# A nanobody against a Runella nucleotidyltransferase domain

The target was a polymerase beta nucleotidyltransferase domain-containing protein from Runella, possibly a single domain of it.

Target sequence: MVSSFAFFDEIKNYLRQQRVTKAALFGSFARGEQHEFSDIDLAIEKEGMTFFELLQMEEDLEKLTQRKIDIVEFSAIKPSIRPYIIKDLIRLV

Starting nanobody, numbered sequentially along the chain: DVQLQASGGGSVQAGGSLRLSCVASQNLDDGWYLGWYRQVPGSQRERVALIRGSNTAYAGSVEGRFTISRDNAKNSIYLQMNNLKPEDSAVYYCRARFLSAYWGQGTQVTVSS

All structures and binding effects described here were computed, and none was measured.

## Contacts made by CDR3 and CDR2

The first mutant carried the swap F98I in the binder's CDR3, where the phenylalanine lay against target V72, A76, I77 and I81. It was predicted to leave the complex about as stable as with the parent, the best design so far, and was not kept. I98 only grazed V72 and A76, which suggests that the ring's fuller packing contributed little on balance.

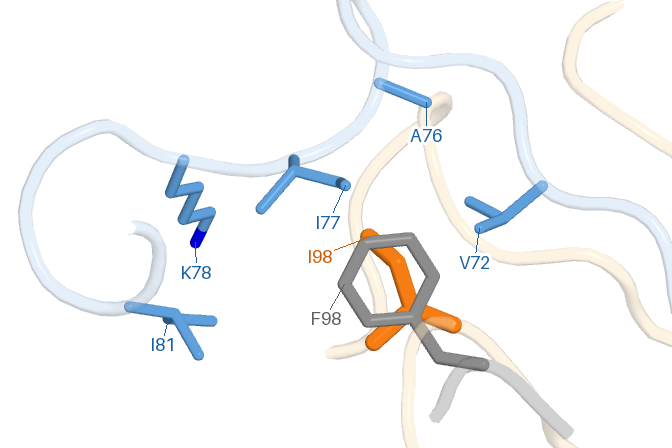
F98I beside target V72, A76, I77, K78 and I81, with the old side chain gray, the new one orange and target residues blue. Here and below, any dashes link polar atoms that lie close in one sampled model; a bond that most other predictions lack is treated as absent in the text.

Next door, L99Y replaced a leucine that nestled against target F26 and I85. This swap was predicted to destabilize the complex, and the mutant could not be placed on the target with confidence. A rigid ring with a polar tip may fit poorly among these nonpolar side chains.

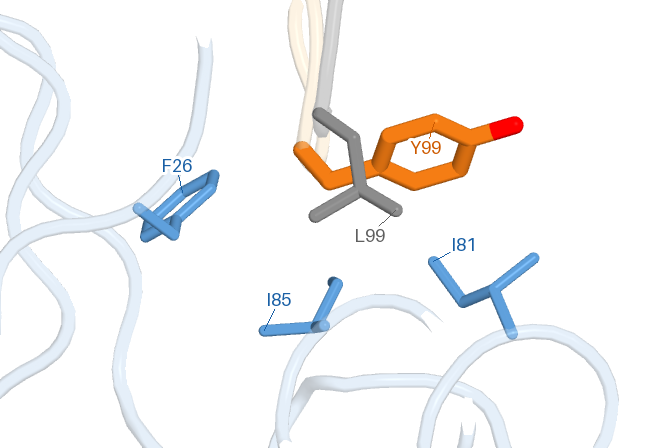
L99Y with target F26, I81 and I85.

T56V and R97N were tried together. T56, in CDR2, brushed target F51 and F52, while R97, in CDR3, formed salt bridges with target E58 and D70, packed against D70 and hydrogen-bonded to the backbone of I71. The pair was predicted to destabilize the complex and gave no reliable pose. R97N was the likelier cause, since a short, neutral asparagine cannot form salt bridges, but neither swap was tested alone.

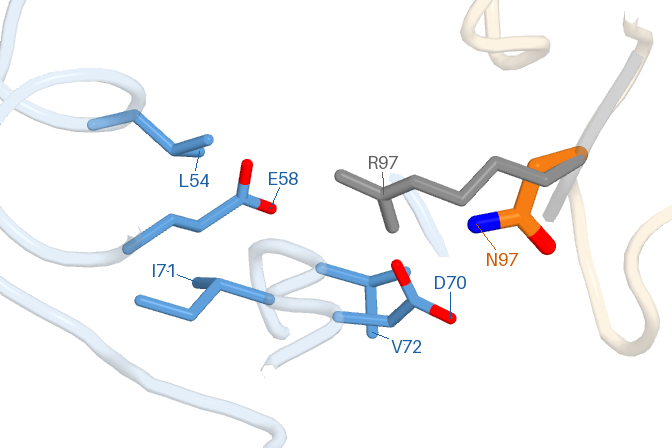
R97N, overlaid on the parent's pose, with target L54, E58, D70, I71 and V72.

Another mutant combined A57F, at a CDR2 alanine resting on target F51, with R95D, at a CDR3 arginine that paired with target D70 close to the like-charged K68. The prediction was a destabilized complex, with an uncertain binding mode. Aspartate could have been repelled by D70, and phenylalanine could have crowded the surface near F51; the two effects could not be separated.

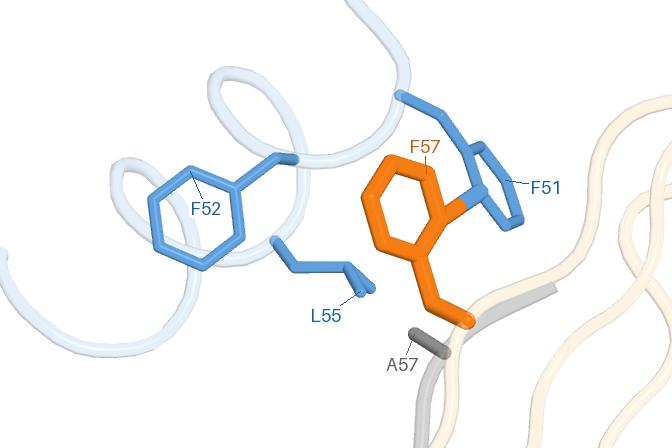
A57F with target F51, F52 and L55.

N55Q lengthened a CDR2 side chain lying on target F51, and the accompanying F98Y added a hydroxyl to the ring that contacted target V72, A76, I77 and I81. This mutant was predicted to stabilize the complex and became the parent. Q55 stayed on F51, while Y98 packed against I81 and hydrogen-bonded to the target backbone at A76 and K78. Binder framework residue R47 also gained a hydrogen bond to the backbone of target L55. Tyrosine plausibly suited a site where nonpolar side chains border exposed backbone, although the gain belonged to the pair.

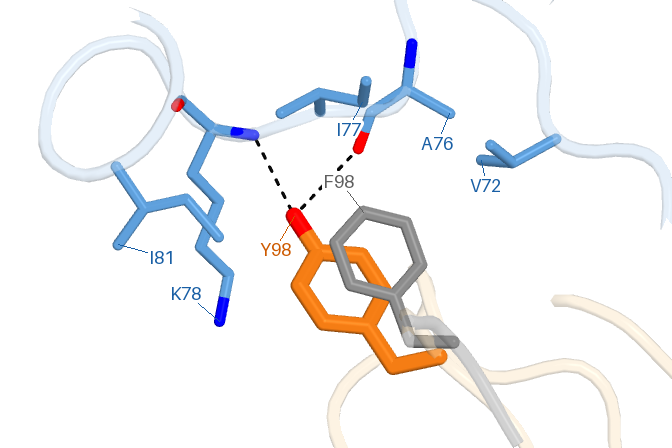
F98Y with target V72, A76, I77, K78 and I81.

## The patch around target D70, and the CDR1 loop

R95H and A101Y altered the binder arginine that bridged to target D70 and a CDR3 alanine that lightly touched the same aspartate. Together they were predicted to destabilize the complex severely, and no dependable pose emerged. Histidine, shorter and mostly uncharged, probably could not sustain the salt bridge, and the bulky tyrosine may have added crowding.

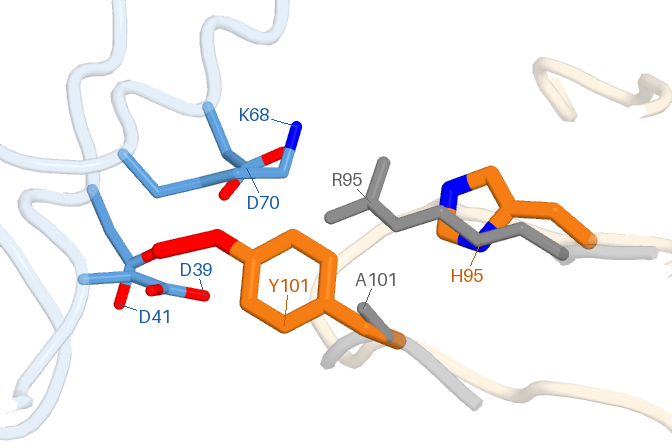
R95H and A101Y with target D39, D41, K68 and D70.

In CDR1, G31V put a branched side chain on a glycine that had no lasting contact with the target. The swap was predicted to destabilize the complex. V31 made no lasting contact either, but the interface shifted around it. Binder W32 settled onto target V72 and A76, and binder D29 exchanged its salt bridge with target K78 for a backbone hydrogen bond. Binder Y33 lost target L54, and R97 lost its salt bridge with target E58. Removing a flexible glycine may have reshaped the loop at the expense of these contacts.

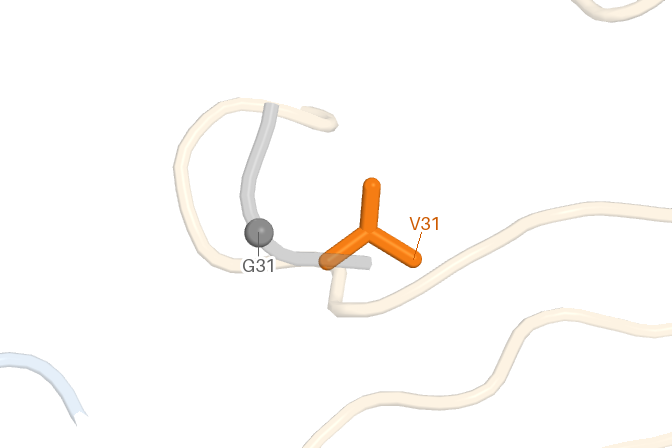
G31V, with the parent binder overlaid on the mutant's pose and no target residue near enough to be drawn.

R95G removed the binder side chain that paired with target D70 beside K68, with no other swap. It too was predicted to destabilize the complex, leaving the pose in doubt. Arginine was thus favorable here despite the neighboring lysine. Loss of the salt bridge was the simplest explanation, and it fitted the aspartate and histidine mutants as well.

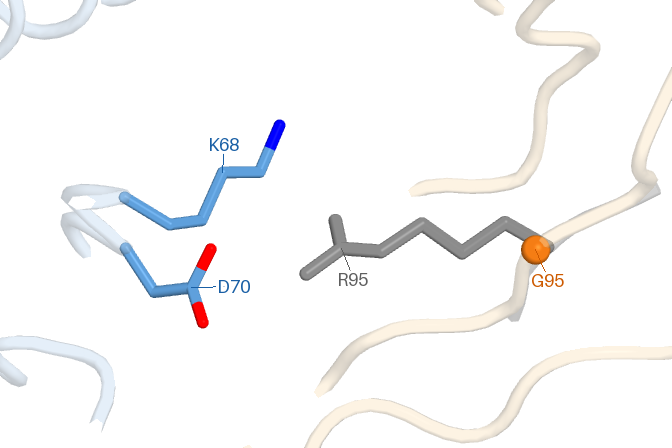
R95G with target K68 and D70.

## CDR2 and the surface around target F51

Q55S and T56L changed adjacent CDR2 residues, the first lying on target F51 and the second skimming F51 and F52. Predicted stability was essentially unchanged, and the parent was retained. S55 still contacted F51, and L56 remained peripheral. Glutamine therefore seemed dispensable, hinting that F98Y had supplied the earlier gain.

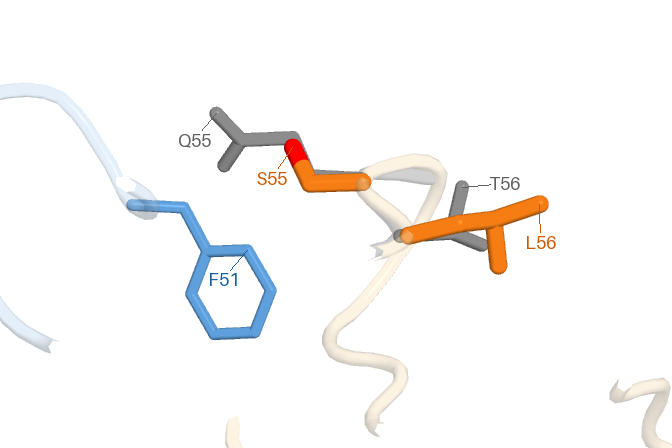
Q55S and T56L with target F51.

T56S trimmed a methyl group from the same threonine at the edge of target F51 and F52. This was also predicted to be neutral and was not adopted. Serine touched both rings just as lightly, so the position probably lay too far out for its size to matter much.

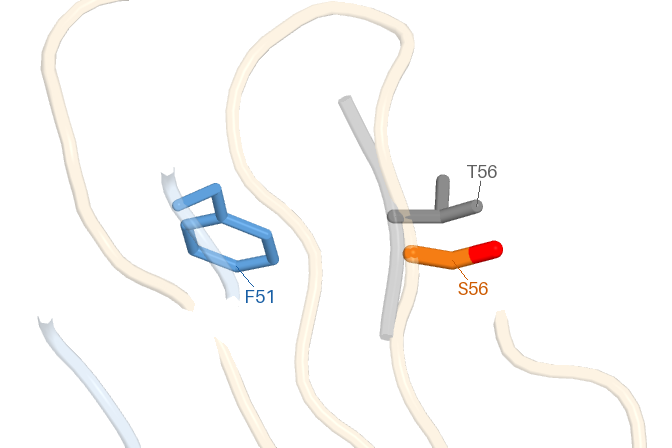
T56S with target F51.

The next mutant joined R52W, at a CDR2 arginine then packed against target F51, with Y98L, at the tyrosine that contacted target I81 and the backbone of A76 and K78. It was predicted to destabilize the complex. W52 lay against F51 and E73, while L98 had only glancing contact with F26, V72, A76 and I81. Binder Q55 gained a hydrogen bond to the F51 backbone, and R47 lost its bond to the L55 backbone. Losing the tyrosine's hydrogen bonds was a plausible cost, but so was removing a positive charge near E73.

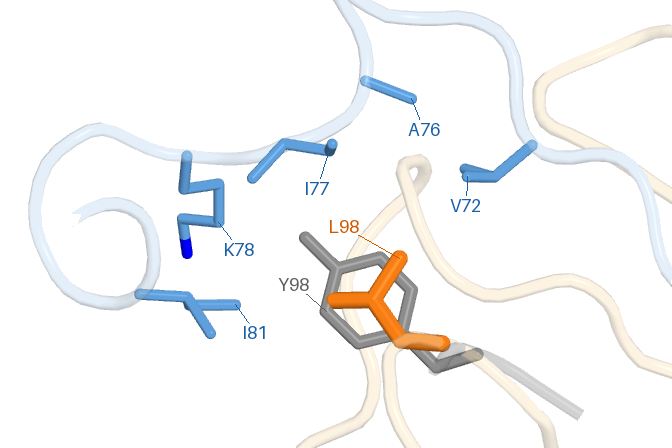
Y98L with target V72, A76, I77, K78 and I81.

A57L enlarged the binder alanine, which in this parent sat against target F51 and F52. The computed effect was to destabilize the complex. L57 kept F52 and reached target L55 but no longer packed on F51. Together with the mutant containing A57F, this suggested that a small residue lets CDR2 sit properly on the target helix.

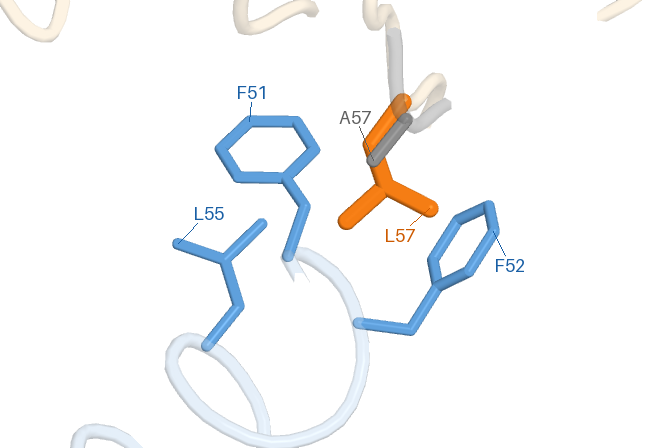
A57L with target F51, F52 and L55.

## CDR1 and the adjoining hydrophobic surface

Y33I replaced a CDR1 tyrosine that packed against target F51 and L54. This single swap was predicted to stabilize the complex greatly, and the mutant became the parent. I33 kept F51 but not L54, and binder L99 gained contact with target V72. A compact, nonpolar side chain may have let CDR3 settle more closely, although the contacts alone did not explain so large a gain.

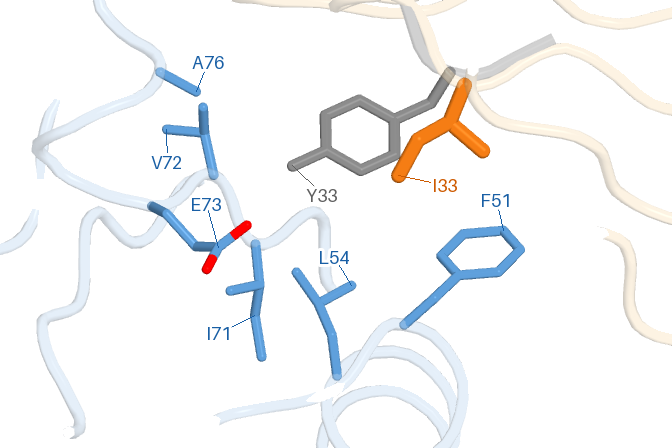
Y33I with target F51, L54, I71, V72, E73 and A76.

G31V was then tried in this background, along with Q55D. The binder glycine still had no persistent partner, and the glutamine rested on target F51. The pair was predicted to stabilize the complex, and both swaps were carried forward. V31 now packed against target K78, D55 stayed on F51, and binder Y98 gained packing with target V72. Isoleucine at position 33 may have allowed the loop to accommodate a valine that had been unfavorable earlier. Alternatively, Q55D may have provided the benefit.

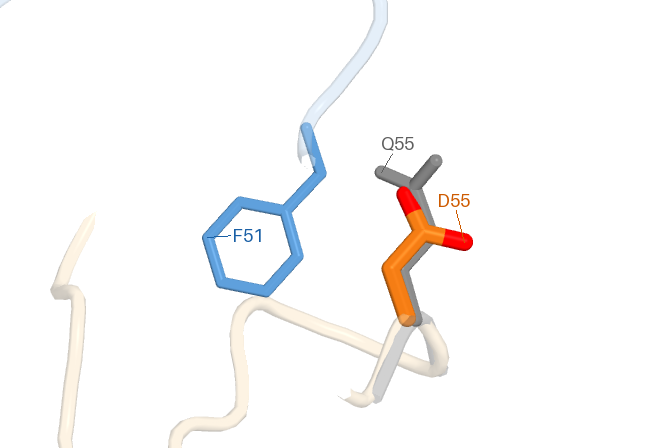
Q55D with target F51.

L99Q introduced an amide in place of the binder leucine, by now surrounded by target F26, V72, I81 and I85. A strongly destabilized complex was predicted. Q99 retained I81 and I85 but lost F26 and V72. Burying a polar group without hydrogen-bond partners was probably costly, and, as with tyrosine, the site appeared to prefer leucine's shape and purely hydrocarbon side chain.

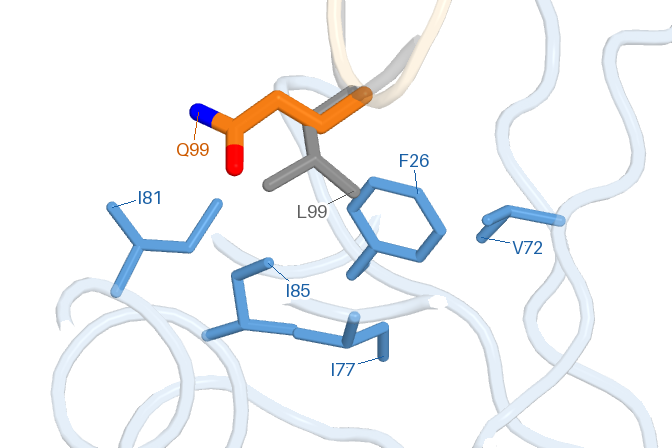
L99Q with target F26, V72, I77, I81 and I85.

V31N and T56I changed the binder valine on target K78 and the threonine at the fringe of target F51 and F52. They were predicted to make no appreciable difference to stability, so the parent stood. N31 only brushed A76 and K78, I56 stayed marginal, and binder R47 gained packing with target L55. Unless the effects offset each other, valine's contact with K78 was not essential.

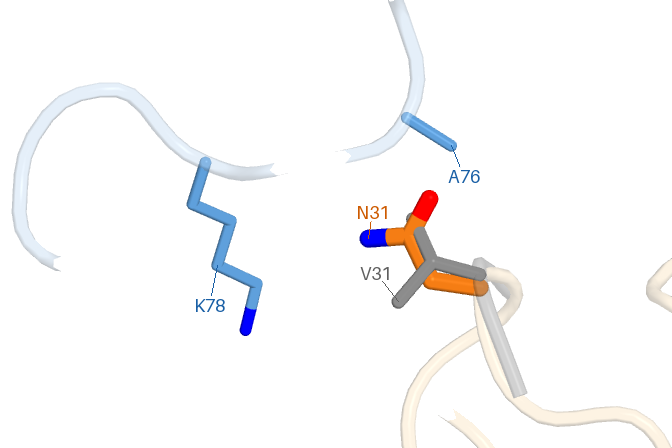
V31N with target A76 and K78.

## The interface as a whole

The best design differed from the start by G31V, Y33I, N55D and F98Y. It was predicted to form a far more stable complex, with a confidently modelled interface.

Final nanobody: DVQLQASGGGSVQAGGSLRLSCVASQNLDDVWILGWYRQVPGSQRERVALIRGSDTAYAGSVEGRFTISRDNAKNSIYLQMNNLKPEDSAVYYCRARYLSAYWGQGTQVTVSS

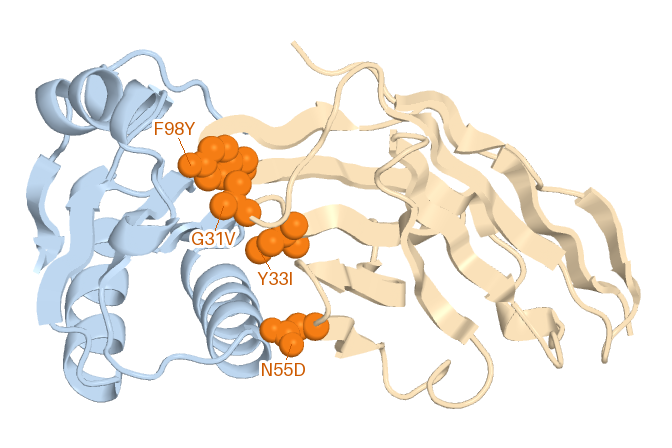
The final complex, with the target pale blue, the binder pale orange and side chains that differ from the start shown as orange spheres.

The predictions favored a binder that combined positive charge with well-fitted hydrophobic groups. In the final model, binder R95 paired with target D39 and D70, R97 with E58 and D70, R47 with E58 and E59, and R52 with E73. Of these arginines, only R95 was shown to matter by a swap made alone. Binder D29 supplied the opposite charge for target K78.

On the nonpolar surface, the predictions favored leucine at binder position 99, against target F26, V72, I81 and I85, and isoleucine over tyrosine at position 33, against F51. Tyrosine at 98 appeared useful because it could both pack and hydrogen-bond to the target backbone. Alanine was preferred at 57, beside binder L50 on the same target helix. Positions 55 and 56 tolerated varied side chains, while the effect of position 31 seemed to depend on the other swaps present.

The changes to avoid, by these predictions, were removing positive charge opposite target D70, adding bulk at binder position 57, and placing a polar or large aromatic side chain at binder position 99.